The target was the DEP domain of rat Regulator of G-protein signaling 9: PETGVRMQNQRVLVTSVPHAMTGGDVLQWIIQRLWISNLEAQNLGNFIVKYGYIYPLQDPKNLVLKPDSSLYRFQT

The starting binder was an antibody Fv: VH: EVQLVQSGAEVKKPGASVKVSCKASGYTSTFDYMHWVRQAPGQGLEWIGYIFLYDGRTTYRRKFQGRVTMTADTSTSTVYMELSSLRSEDTAVYYCAREDLLSFTGAFDYWGQGTLVTVSS VL: DVQVTQSPSSLSASVGDRVTITCRSSQSLLGTNGNNYVSWYLHKPGKAPQLLIYEASNRASGVPDRFSGSGSGTDFTLTISSLQPEDFATYYCQQDLRSPATFGQGTKVEIK

Binder residues are labelled VH or VL, unlabelled residues belong to the target, and numbering is sequential along each chain. All structures and binding effects here were computed, and none was measured.

The site was largely helical. VH F31, Y54 and L102 covered a hydrophobic patch formed by L44, F47, I48 and Y53, while VH L101, VH F104 and VL Y37 surrounded W29. Nearby, R33 formed salt bridges with VH E99 and VL D96, just ahead of a loop bearing W35 and I36.

## Mutant 1

The first mutant combined VL N33S, R98Q and S99A. Originally, VL N33 lay against D25, VL R98 had no stable contact, and VL S99 grazed W35. Under these mutations, predicted binding was better, and all three were kept.

The new serine still met D25, and the glutamine and alanine brushed W35. Such small changes did not explain the gain.

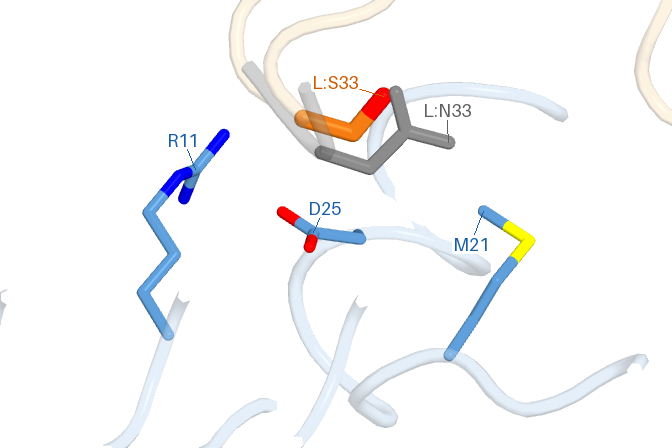
VL N33S near R11, M21 and D25, with the old side chain gray, the new one orange and target residues blue. Here and below, any dashes link polar atoms that lie close in one sampled model; a bond that most other predictions lack is treated as absent in the text.

## Mutant 2

VH Y54F came with VL G31R and D96T. The tyrosine had rested on L44 and F47, the glycine had no lasting contact, and the aspartate's backbone hydrogen-bonded to R33. The modelled interface improved on the best design so far, and the mutations were carried forward.

The phenylalanine and threonine preserved those contacts, while the arginine skimmed D25, Q28 and Q32. Removing a hydroxyl may have suited the hydrophobic patch, and a positive charge may have complemented D25.

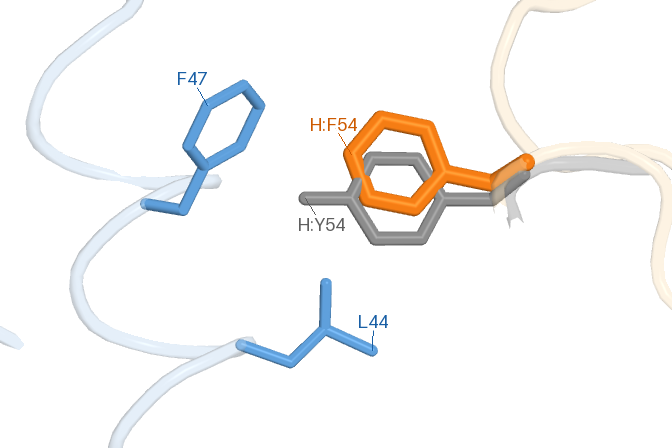
VH Y54F beside L44 and F47.

## Mutant 3

Next came VH L101F with VL L97Y and A99S. VH L101 had contacted W29 and R33, VL L97 had grazed Q32 and R33, and VL A99 had lain against W35. The complex was predicted to be probably less tight, and the mutant was set aside.

The phenylalanine additionally reached I30 and L34, but neither new VL residue held a contact, and VH R57 left I36. These losses may have outweighed the extra packing.

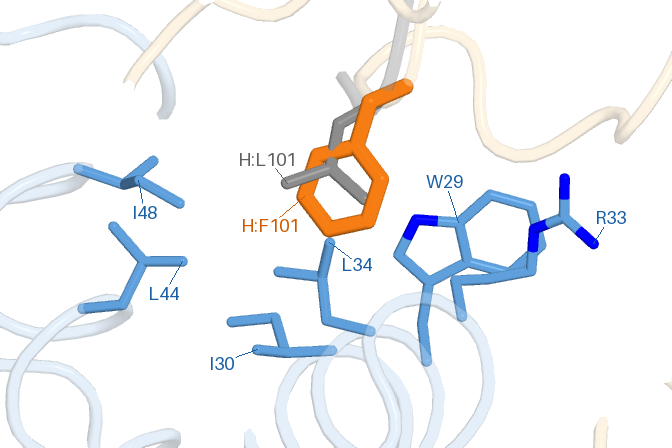
VH L101F among W29, I30, R33, L34, L44 and I48.

## Mutant 4

This mutant carried VH F31I, Y33M and L101W. The phenylalanine had touched F47, I48 and Y53, the tyrosine R33 and L34, and the leucine W29 and R33. With these changes, computed binding was worse, and none was kept.

The isoleucine missed F47, and the methionine lacked the tyrosine's hydrogen bond to the R33 backbone. The tryptophan reached I30 and I48 but gave up R33 and a backbone hydrogen bond to W29. Any of these losses could have mattered.

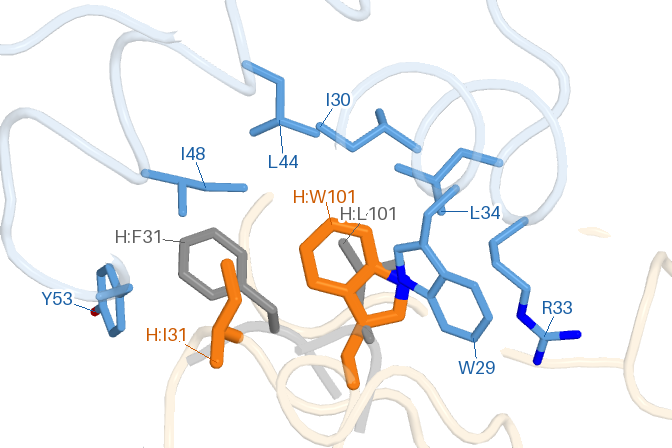
VH L101W and F31I with W29, I30, R33, L34, L44, I48 and Y53.

## Mutant 5

VL R31G and T96D restored two starting residues. The arginine had lightly touched D25, Q28 and Q32, and the threonine's backbone had bonded to R33. The predicted interface was worse than that of the best design so far, which was retained.

The aspartate kept the backbone bond, but the glycine held no contact and VH R57 left I36. This suggested that at least one VL mutation had contributed in mutant 2.

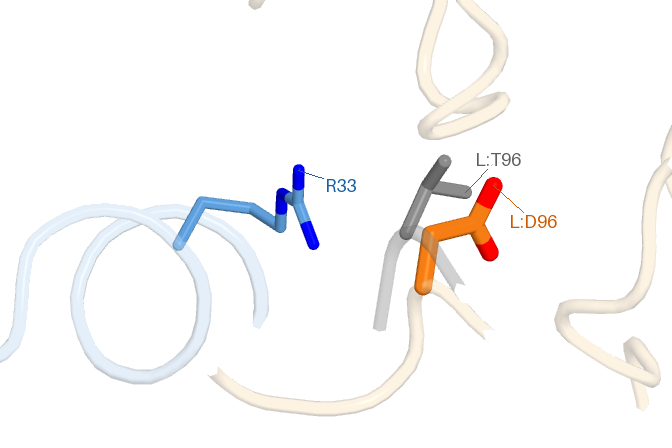
VL T96D beside R33.

## Mutant 6

VH R57F was paired with VH F108D. The arginine had lain against I36 and formed a salt bridge with E40, whereas VH F108 had no stable target contact. The complex was predicted to bind far less tightly, and both mutations were dropped.

Neither new residue engaged the target. Losing the salt bridge was one plausible cause, although a charge at VH 108 might also have disturbed the antibody's own packing.

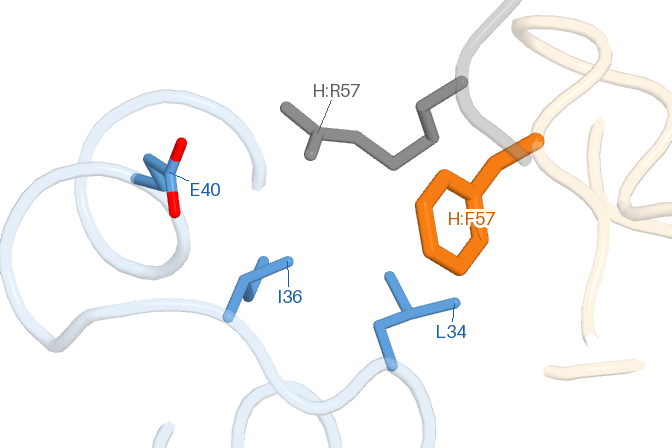
VH R57F near L34, I36 and E40.

## Mutant 7

VH T105V accompanied VL L97S and A99Y. The threonine had grazed W29, the leucine had grazed Q32 and R33, and the alanine had rested on W35. Under these mutations, predicted binding was far worse, and they were discarded.

The antibody could not be placed reliably on the target, so no contacts could explain the result.

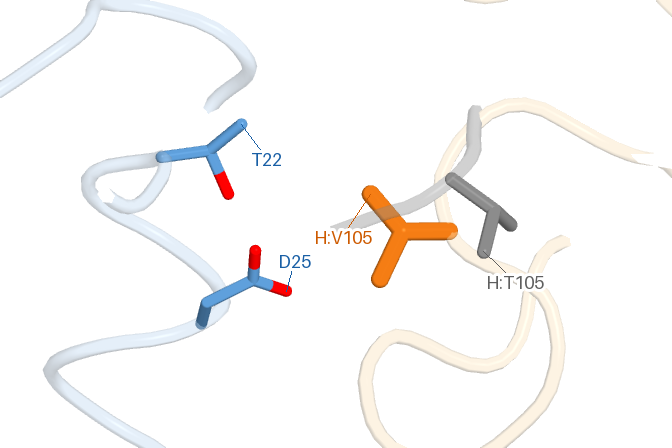
VH T105V near T22 and D25, with the previous binder superimposed on the new pose.

## Mutant 8

VL P100L alone replaced a CDR-L3 proline that had no lasting target contact. The computed interface was better, making this the best design so far.

The leucine settled against W35, VL Q98 gained a backbone hydrogen bond to R33, and VL A99 also met R33. Leucine probably supplied a nonpolar partner for the indole ring, and removing proline may have let the loop adjust.

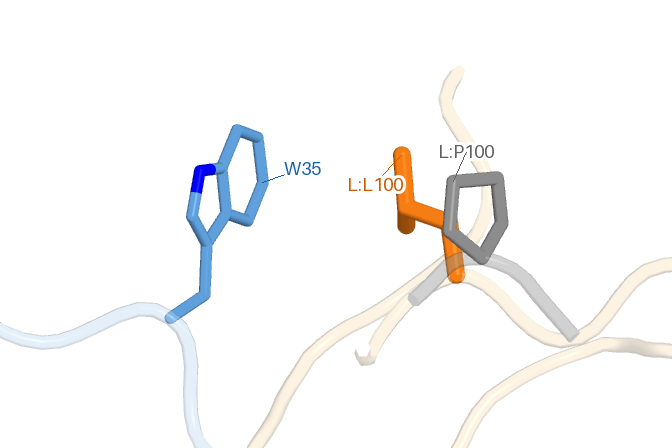
VL P100L beside W35.

## Mutant 9

VH T30Q changed a threonine that both touched and hydrogen-bonded to Y53. The complex was expected to bind about as tightly as before, so threonine stayed.

Glutamine kept the hydrogen bond but lost the packing. New hydrogen bonds from VL to Q32 and T15 may have compensated.

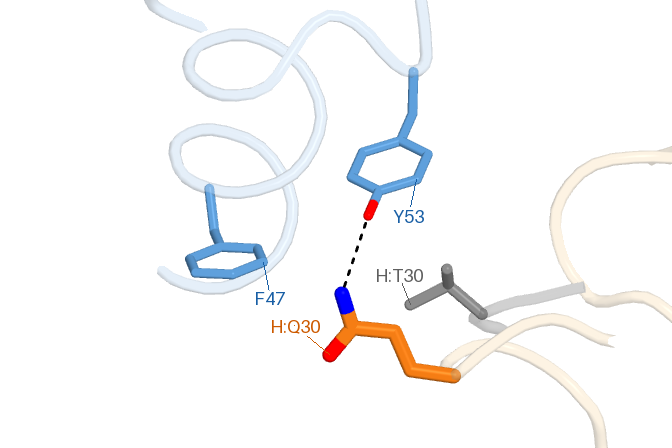
VH T30Q near F47 and Y53.

## Mutant 10

Here VL R31G and T96D were joined by VL A99T. The arginine had brushed Q32, and the threonine W29 and R33. The alanine had contacted R33 and shared a backbone hydrogen bond with Q32. With this combination, modelled binding was worse, and it was not adopted.

The aspartate formed a salt bridge with R33, and VL T99 hydrogen-bonded to the same residue. However, the backbone bond to Q32 disappeared, and VH R57 lost both I36 and E40. The extra bonds to R33 apparently did not repay these losses.

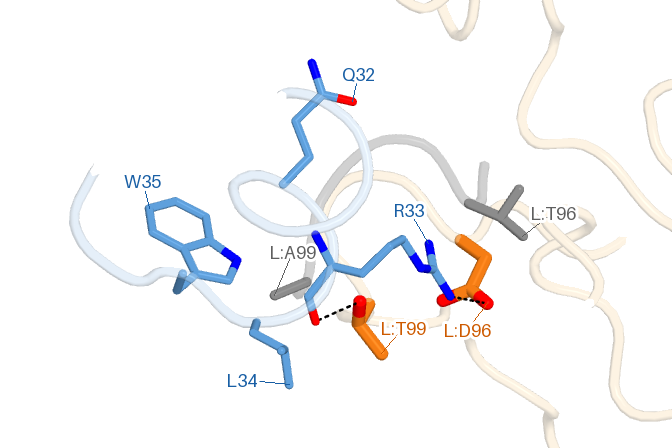
VL A99T and T96D with Q32, R33, L34 and W35.

## Mutant 11

VH Y33L was combined with VL V38L. The tyrosine had lain against R33 and L34 and bonded to the R33 backbone, while the valine had no stable target contact. The predicted interface was slightly better, and both mutations were kept.

VH L33 retained only the packing against R33, VL L38 did not engage the target, and VH F52 gained L44. The smaller residue at VH 33 may have let its neighbors settle, but an indirect effect of VL L38 was also possible.

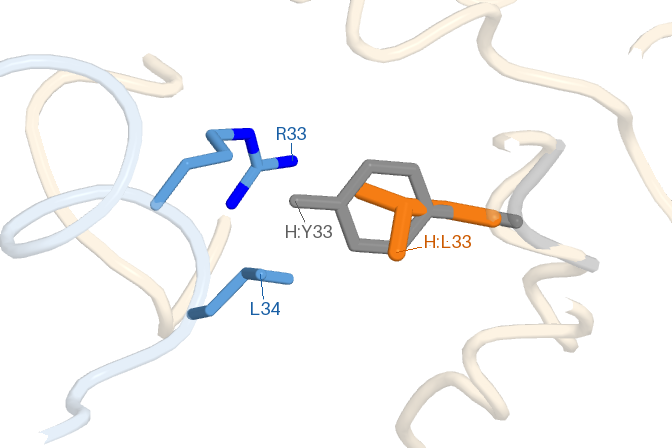
VH Y33L beside R33 and L34.

## Mutant 12

VH L33F and S103L came with VL S33N. The old residues had, respectively, contacted R33, grazed F74 and rested on D25. The complex was predicted to bind about as tightly as the best design so far, which remained unchanged.

The phenylalanine added L34, the leucine met T76, and the asparagine only skimmed S16, M21 and D25. Elsewhere, contacts with L44 and W35 were lost, perhaps cancelling the gains.

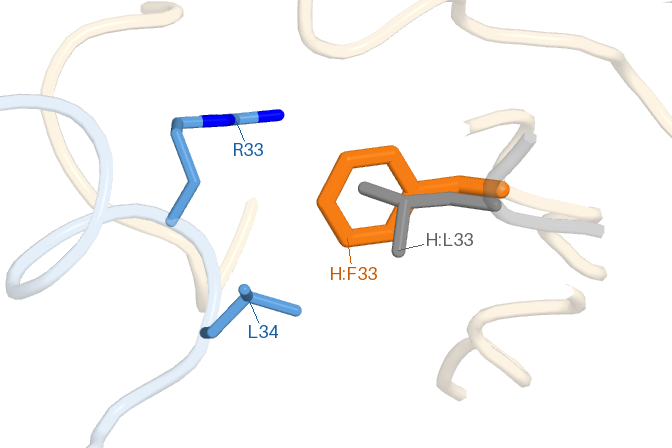
VH L33F beside R33 and L34.

## Mutant 13

VH L33E put an acid in place of the leucine lying against R33. Under this mutation, computed binding was worse, so leucine stayed.

Glutamate formed a salt bridge with R33 and touched L34, while VH F31 lost L44. Because VH E99 already paired with R33, burying another carboxylate may have cost more than the bridge returned.

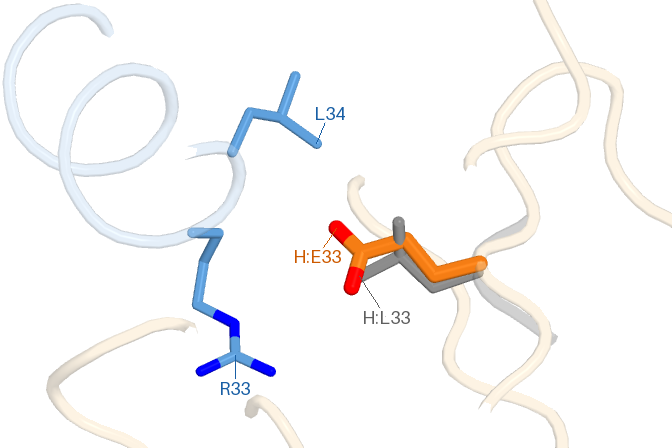
VH L33E beside R33 and L34.

## Mutant 14

This mutant combined VH F54V, E99W and T105L. The phenylalanine had covered L44 and F47, the glutamate had paired with R33, and the threonine had grazed W29. The modelled interface was far worse, and the mutations were rejected.

The valine held no contact, the tryptophan touched R33 without a salt bridge, and the leucine still only brushed W29. Losing aromatic packing and charge pairing together was a likely cause, though their shares could not be separated.

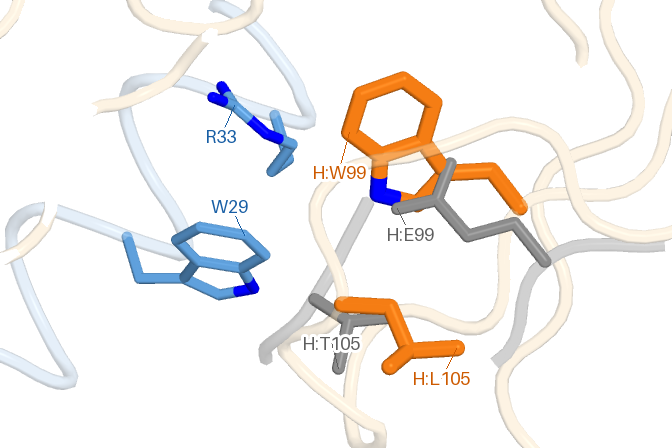
VH E99W and T105L near W29 and R33.

## The resulting design

The best design overall was mutant 11, predicted to bind far better than the start. It carried VH Y33L and Y54F, with VL G31R, N33S, V38L, D96T, R98Q, S99A and P100L.

Its sequence was: VH: EVQLVQSGAEVKKPGASVKVSCKASGYTSTFDLMHWVRQAPGQGLEWIGYIFLFDGRTTYRRKFQGRVTMTADTSTSTVYMELSSLRSEDTAVYYCAREDLLSFTGAFDYWGQGTLVTVSS VL: DVQVTQSPSSLSASVGDRVTITCRSSQSLLRTSGNNYLSWYLHKPGKAPQLLIYEASNRASGVPDRFSGSGSGTDFTLTISSLQPEDFATYYCQQTLQALATFGQGTKVEIK

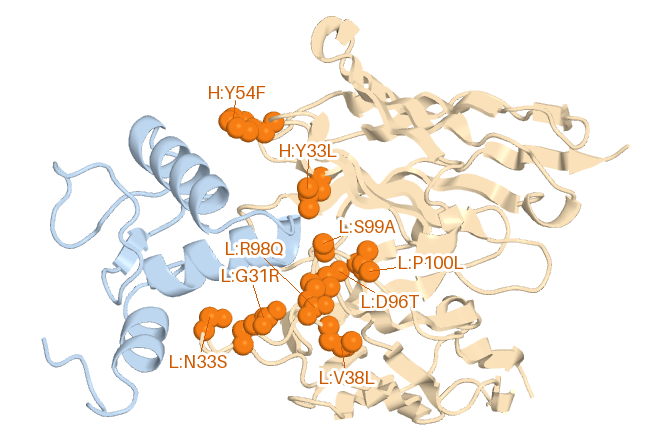
The final complex, with the target pale blue, the binder pale orange and side chains that differ from the start as orange spheres.

For this target, the predictions favored hydrophobic side chains over the helices: aromatic rings at VH 31, 52 and 54 and leucine at VH 102 around L44, F47 and I48, with VH L101, VH F104 and VL Y37 around W29. They also favored two charge pairs, VH E99 with R33 and VH R57 with E40. Beside W35, the preferred arrangement was a small alanine at VL 99 and leucine at VL 100, the latter being the only predicted gain traced to a single mutation.

The predictions argued against an acid at VH 33 and against returning VL 31 and 96 together to glycine and aspartate. Larger rings at VH 101 and replacement of either VH salt-bridge partner also appeared unfavorable, though these were tried only alongside other mutations. Preserving the existing packing was favored over adding more salt bridges to R33.